The chemical problem at this site on small ubiquitin-related modifier (SUMO) is that grease and charge sit side by side. An exposed β-strand runs next to a helix, with hydrophobic side chains between them and lysines and arginine around the rim. The binder here was a nanobody, numbered sequentially along its chain, as is the target. All structures and effects on binding below came from computation; none was measured.

Target: MAEQKEEKPASTEHFSIKVKGQDGDEIVFKIKKTTPLKKLMNAYCNRQDVRFDALVFLYDGNRIQPDDTPDALGMEDNDEIDVMVHQVGGH

Starting nanobody: QVQLVETGGGLVQAGGSLRLSCAASGNNVYFDIMGWFRQAPGKQRELVAAITSGGITNYADSVKGRFTISRDNTKGSVYLQMNSLKPEDTAVYYCAALRILDADLMIVYWGRGTQVTVSS

Modelled complex:
């Protein structure tokens, strides 16, 4: 009996999220639905050369917390995250 | 800040050839995978060819033996030599690049596309 198994790993569980900045700038990420969104948010901040606390990430108008996952928020393929600048002293 | 710009599209007679080029702008233009997709009117975007930084290639069955992908890692450029063109190759061709951040996260870059039209 051949040891070769035809089943492939479930790496296809990645899906696309569009991260849209206020300038209309858009970055497309592929991410697993079980991965904490802090990974995506950190990668976005690094690309924009800004501190993590300088931006607010919104899904459906709600602020995303670092430990939220796409699964927990019910995200689907090609969903969008809106990015806004964190207000200085806005309190 | 990475922008992908395609050039080399146009109108060509069946049996002819075109060479597509895609250049990335910006600093540090390393990508793990680069490739070409195409989208014909009324169809979904499909993979045409892809190439890894190590030179491993993958082609759609419909273009094998006719198309050749190559890349220049130092320039962040990818090329598609298209020979023996057929009317069914008519599409907008998009350059794409992939930067793998880790097993869970990747960034995908897309070009604006270039029209290829093959007349019979």
């Amino acid at each position: 009996m051949a040891e070769q198994k035809e089943e492939k790993p479930a790496s296809t569980e990645h899906f696309s999220i569009k991260v849209k900045g206020q300038d209309g700038d858009e970055i497309v990420f592929k991410i697993k639905k079980t991965t904490p969104l802090k990974k995506l948010m950190n990668a976005y901040c690094n690309r924009q050369d800004v501190r993590f606390d300088a931006l607010v990430f919104l899904y459906d108008g709600n602020r995303i917390q670092p430990d939220d996952t796409p699964d927990a928020l019910g995200m689907e393929d090609n969903d969008e995250i809106d990015v806004m600048v964190h207000q200085v002293g806005g309190h | 800040q990475v922008q992908l710009v395609e050039t080399g599209g146009g109108l060509v007679q069946a049996g002819g050839s075109l060479r597509l080029s895609c250049a990335a702008s910006g600093n540090n233009v390393y990508f793990d995978i680069m490739g070409w997709f195409r989208q014909a009117p009324g169809k979904q975007r499909e993979l045409v060819a892809a190439i890894t930084s190590g030179g491993i290639t993958n082609y759609a069955d419909s273009v094998k033996g006719r198309f050749t992908i190559s890349r220049d890692n130092t320039k962040g450029s990818v090329y598609l030599q298209m020979n023996s063109l057929k009317p069914e190759d008519t599409a907008v061709y998009y350059c794409a690049a992939l930067r793998i951040l880790d097993a869970d996260l990747m960034i995908v870059y897309w070009g604006r596309g270039t029209q290829v039209t093959v007349s019979s």

In the starting model, the nanobody's CDR3 loop lay along the target strand, making backbone hydrogen bonds to target Val28, Lys30 and Lys32. Each mutant was built on, and compared with, the best design so far, the incumbent.

## Mutant 1: position 105

Scoring p.Leu105Arg suggested far poorer binding to the target. Binder Leu105 had nestled between strand and helix, against target Phe29, Ile31, Lys39 and Leu40. The arginine mutant could not be placed reliably, so its contacts are unknown. A charged group would presumably be costly to bury in that greasy pocket.

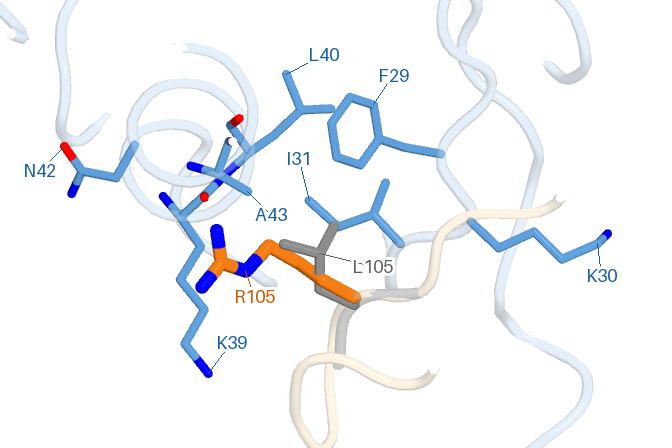
p.Leu105Arg laid onto the earlier pose near target Phe29, Ile31, Lys39 and Leu40, with the old side chain gray, the new one orange and target residues blue. Dashes in these pictures mark polar contacts in a single prediction; only those that persist from model to model count as bonds in the text.

## Mutant 2: position 104

For p.Asp104Tyr, predicted target binding was greatly diminished. Binder Asp104 had formed salt bridges with target Lys32 and Lys39, rested against Thr35 and paired its backbone with Lys32. No trustworthy complex emerged with tyrosine. I would suspect the lost negative charge, though the ring's bulk may also have mattered.

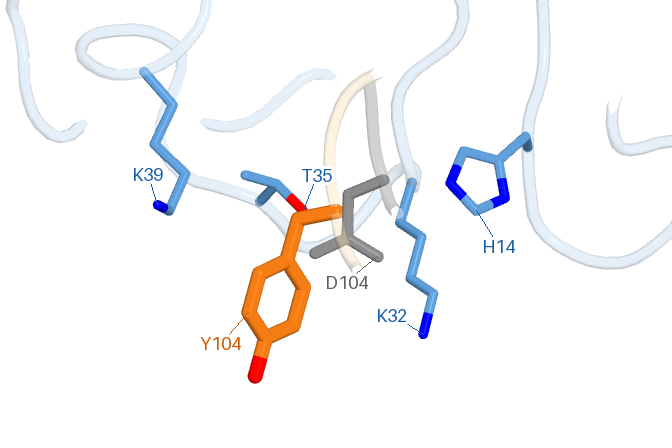
p.Asp104Tyr with target His14, Lys32, Thr35 and Lys39.

## Mutant 3: position 105

Our model estimated that p.Leu105Asp sharply diminished binding. Leucine's contacts with the target pocket gave way to an uncertain placement of the whole binder. An acid might seem suited to nearby target Lys39, but both signs of charge had now fared badly here, which implied a need for nonpolar bulk.

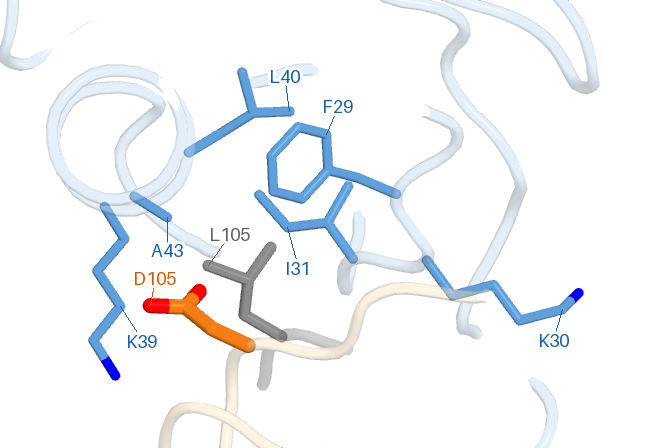
p.Leu105Asp laid onto the earlier pose near target Phe29, Ile31, Lys39 and Leu40.

## Mutant 4: positions 102, 105 and 107

With p.Asp102Val/p.Leu105Lys/p.Ile107Leu, the binder was expected to bind much less avidly. Binder Asp102 had been salt-bridged to target Lys39, and both Leu105 and Ile107 had lain against target Phe29. The mutant had no dependable pose. Another charge at 105 was the obvious suspect, but the replacements could not be judged separately.

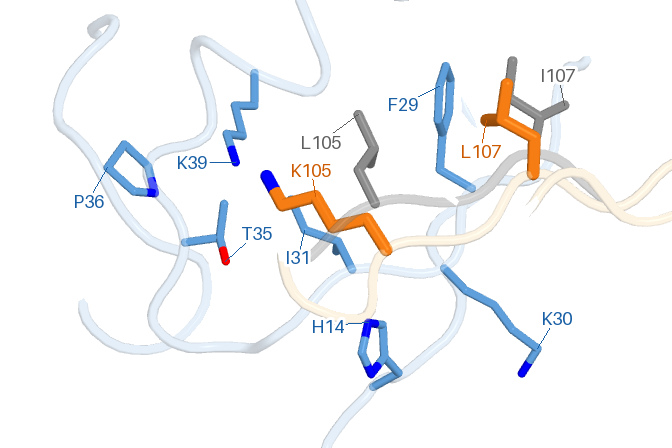
p.Leu105Lys/p.Ile107Leu laid onto the earlier pose near target Phe29, Ile31 and Lys39.

## Mutant 5: positions 101, 104 and 109

The p.Leu101Lys/p.Asp104Gly/p.Tyr109Lys variant seemed, by prediction, to bind far less strongly than the incumbent. Binder Leu101 had grazed target Ala43, Asp104 had engaged the target lysines, and Tyr109 had hydrogen-bonded to target Arg47. Again the complex was too uncertain to read. Removing an acid while adding lysines plausibly clashed with the basic rim, and the starting design remained the incumbent.

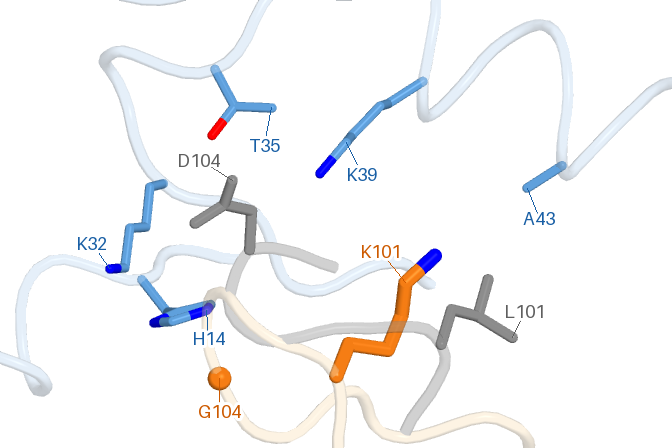
p.Leu101Lys/p.Asp104Gly laid onto the earlier pose near target Lys32, Thr35, Lys39 and Ala43.

## Mutant 6: position 99

Scoring p.Arg99Leu suggested better binding. Binder Arg99 had made no persistent target contact, whereas leucine just reached target Arg47. Elsewhere, the binder's framework Leu47 came to rest against target Lys5. So light a touch at 99 explains little by itself; trading a positive charge for a nonpolar group near the target arginine may have helped. This mutant became the incumbent.

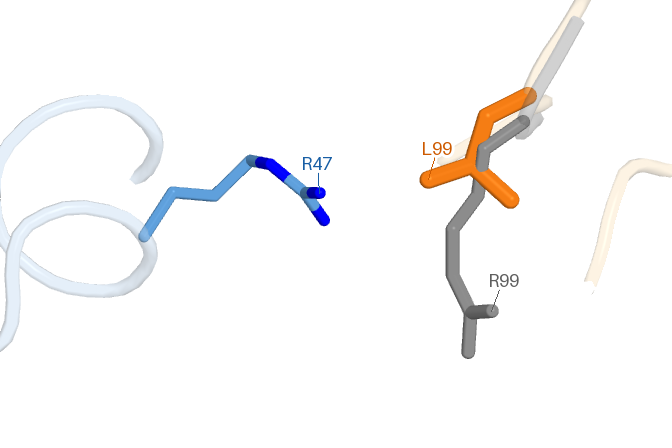
p.Arg99Leu with target Arg47.

## Mutant 7: position 58

For p.Asn58Glu, computed target binding was essentially preserved. Binder Asn58, in CDR2, had brushed Glu3 and Lys5 near the target's amino terminus, and glutamate held on to neither. The pose shifted, and binder Leu47 parted from target Lys5. These peripheral contacts apparently counted for little. The replacement was not kept.

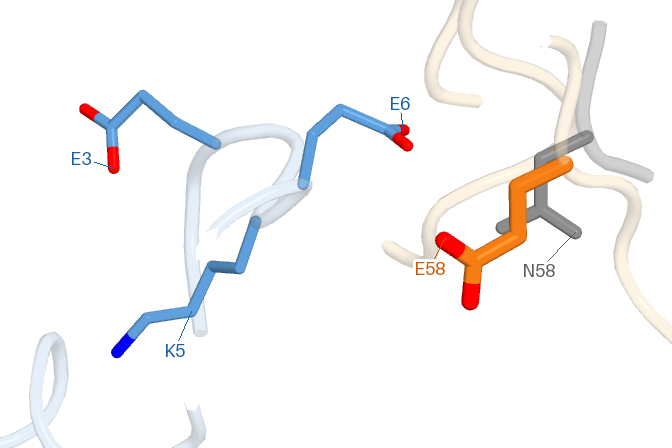
p.Asn58Glu with target Glu3, Lys5 and Glu6.

## Mutant 8: position 101

Our model estimated that p.Leu101Phe diminished binding. Binder Leu101 had skimmed target Phe29 and Ala43; phenylalanine pressed more firmly on Ala43 but no longer met Phe29. The binder moved, separating its Ile107 from target Arg47 and its Leu47 from target Lys5. The larger ring seemed to gain local contact at the expense of the overall fit, and leucine stayed.

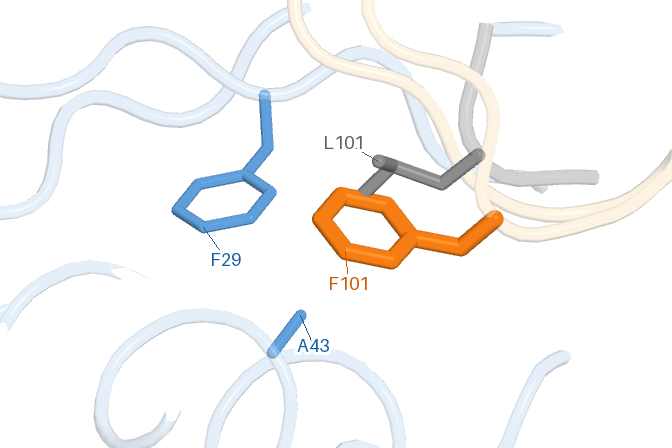
p.Leu101Phe with target Phe29 and Ala43.

## Mutant 9: positions 58, 96 and 107

With p.Asn58Asp/p.Ala96Gly/p.Ile107Pro, the binder was predicted to bind far less avidly. In the incumbent, binder Ile107 spanned target Ile27, Phe29 and Arg47, but proline kept only Phe29. Neither Asp58 nor Gly96 held a target contact. In the shifted pose, binder Leu47 left target Lys5, while binder Gln1 found target Gln48 and binder Val108 leaned on target Val28. Proline covers less surface and suits a paired strand poorly, making it the likeliest cause, although it was never tested alone.

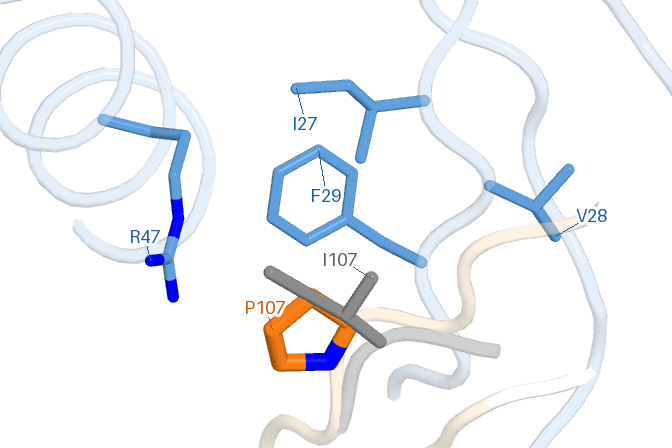
p.Ile107Pro with target Ile27, Val28, Phe29 and Arg47.

## Mutant 10: position 109

The p.Tyr109His variant appeared in the model to bind less strongly than the incumbent. Histidine hydrogen-bonded to target Arg47, as tyrosine had, so that bond was evidently not sufficient. The contact between binder Leu47 and target Lys5 also disappeared. A smaller, more polar ring may be a poorer neighbor for arginine, and tyrosine was retained.

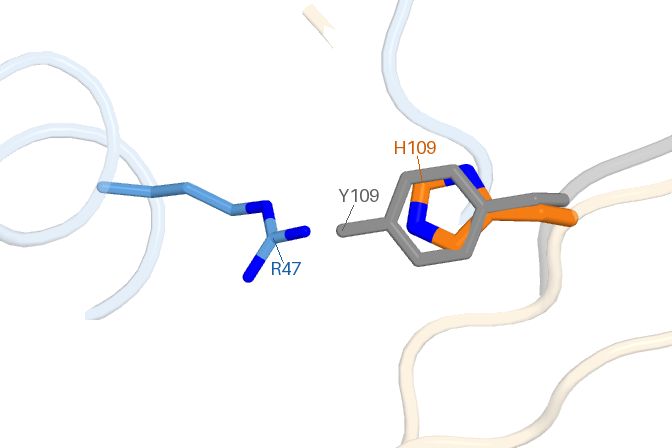
p.Tyr109His with target Arg47.

## Mutant 11: position 109

Scoring p.Tyr109Trp suggested better binding. Tryptophan gave up tyrosine's hydrogen bond and instead lay against target Arg47. A broad, electron-rich ring suits both arginine's flat cationic head and its aliphatic stem, which could explain the order of tryptophan, then tyrosine, then histidine. Binder Leu47 lost target Lys5 here too, so that loss was unlikely to explain the histidine result. Trp109 joined Leu99 in the new incumbent.

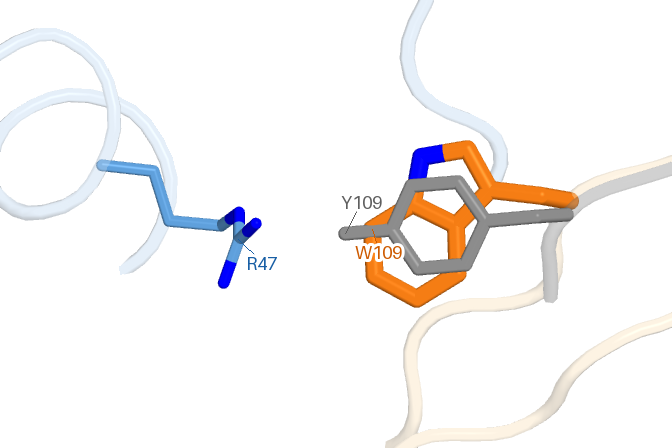
p.Tyr109Trp with target Arg47.

## Mutant 12: position 99

For p.Leu99Ser, predicted target binding was diminished. The faint contact between binder Leu99 and target Arg47 vanished, and the pose shifted. Serine is uncharged too, so removing the original arginine's charge was probably not the whole benefit of leucine. Its nonpolar bulk may have supported the loop, and it stayed in place.

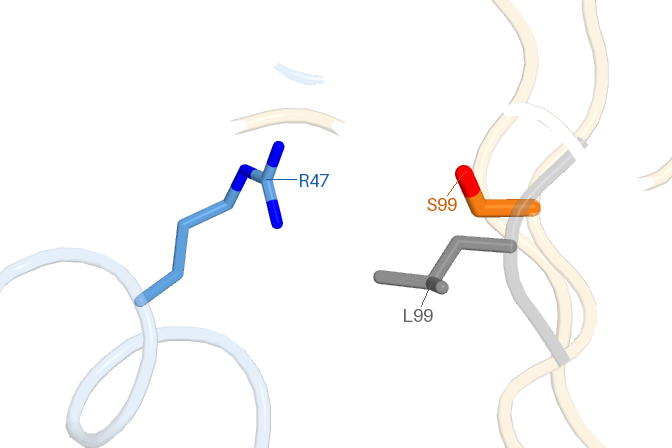
p.Leu99Ser with target Arg47.

## Mutant 13: positions 58, 96 and 103

Our model estimated that p.Asn58Glu/p.Ala96Gln/p.Ala103Pro boosted binding. Binder position 58 had no steady target contact before or after, Gln96 newly grazed target Lys30, and Pro103 kept alanine's backbone hydrogen bond to target His14. These small differences did not explain the gain. Proline may have stiffened the loop in a useful shape, and Glu58 alone had been neutral in an earlier background, but no single replacement could be credited. All three passed into the incumbent.

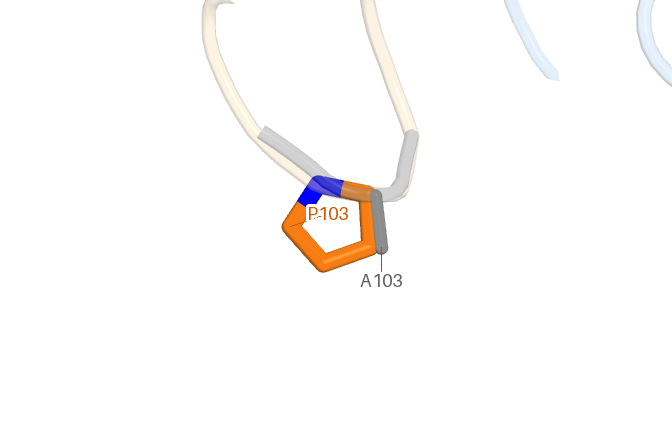
p.Ala103Pro, with no target residue close enough to be drawn.

## Mutant 14: position 108

With p.Val108Glu, the binder was expected to bind much as before. Glutamate preserved valine's backbone pairing with target Val28 and its contact with Lys30, while adding a hydrogen bond to target Ser16 and side-chain contact with Val28. The extra interactions brought no clear gain, suggesting that the backbone mattered most here. Valine was kept.

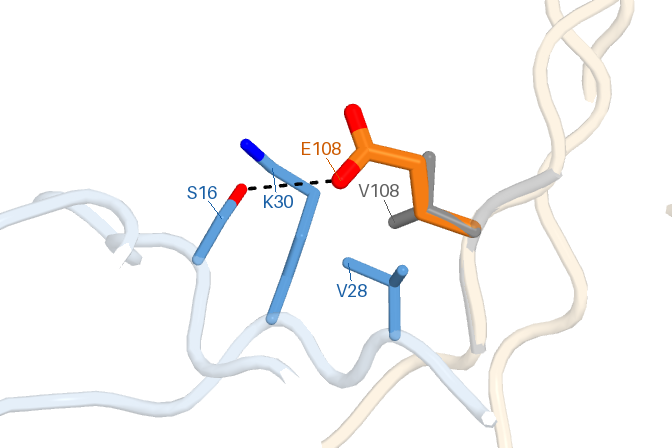
p.Val108Glu with target Ser16, Val28 and Lys30.

## Mutant 15: position 102

The p.Asp102Ser variant seemed, in the calculation, to bind about as strongly as the incumbent. A hydrogen bond to target Lys39 took the place of aspartate's salt bridge and close packing. Nearby, binder Asp104 traded its salt bridge with target Lys32 for packing against that residue and a hydrogen bond to target Thr35. The charge at 102 thus looked dispensable with a polar substitute, but the incumbent stood.

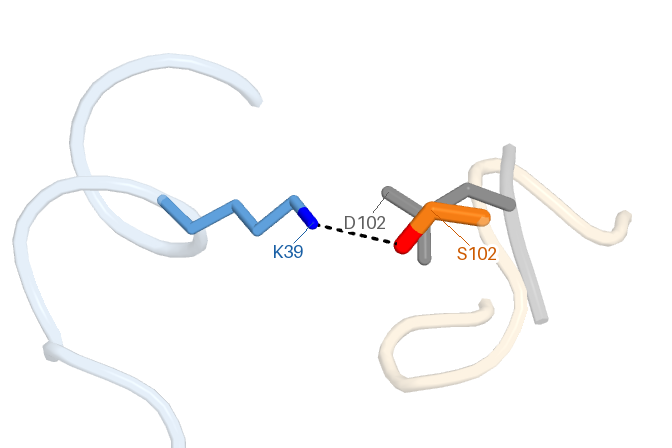
p.Asp102Ser with target Lys39.

## Mutant 16: position 109

Scoring p.Trp109Tyr suggested poorer binding. The reversion restored the hydrogen bond to target Arg47 and surrendered tryptophan's packing against it. The preference for the larger ring therefore held in this later background, and Trp109 remained.

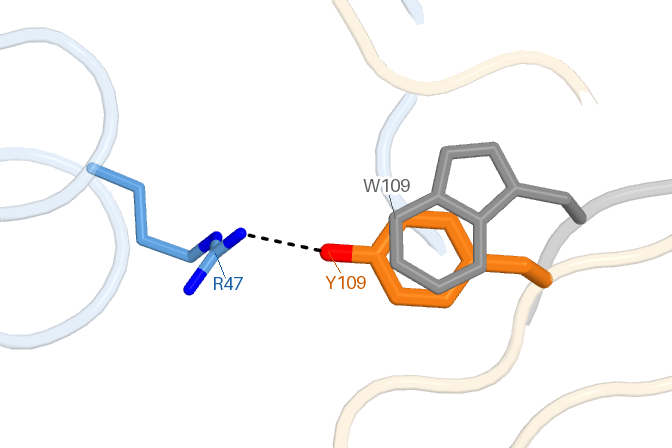
p.Trp109Tyr with target Arg47.

## What the target wants

The best design was mutant 13, carrying p.Asn58Glu/p.Ala96Gln/p.Arg99Leu/p.Ala103Pro/p.Tyr109Trp relative to the start. It was predicted to bind far better than the starting nanobody, although its modelled interface was only moderately certain.

Final nanobody: QVQLVETGGGLVQAGGSLRLSCAASGNNVYFDIMGWFRQAPGKQRELVAAITSGGITEYADSVKGRFTISRDNTKGSVYLQMNSLKPEDTAVYYCQALLILDPDLMIVWWGRGTQVTVSS

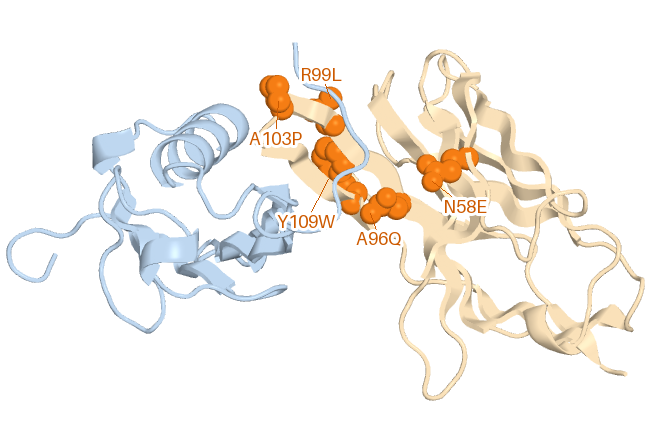
The whole final complex, with the target pale blue, the binder pale orange and side chains that differ from the start as orange spheres.

The predictions favor a CDR3 that pairs with the target strand through the backbones of binder residues 104, 106 and 108, with Met106 lying against target His14 and Lys30. They favor leucine at binder 105 for the pocket formed by target Phe29, Ile31, Lys39 and Leu40, and, on less direct evidence, isoleucine at 107 across target Ile27, Phe29 and Arg47. At the basic rim, they favor aspartate at binder 104 between target Lys32 and Lys39, tryptophan at 109 against target Arg47, and nonpolar leucine at 99.

Binder positions 58, 102 and 108 tolerated the polar or acidic alternatives tried singly, while Glu58, Gln96 and Pro103 were favorable only as a tested set. The predictions argue against charge at 105, tyrosine at 104, phenylalanine at 101, smaller rings at 109, and arginine or serine at 99. More tentatively, they discourage proline at 107 and added lysines facing the target's already positive rim.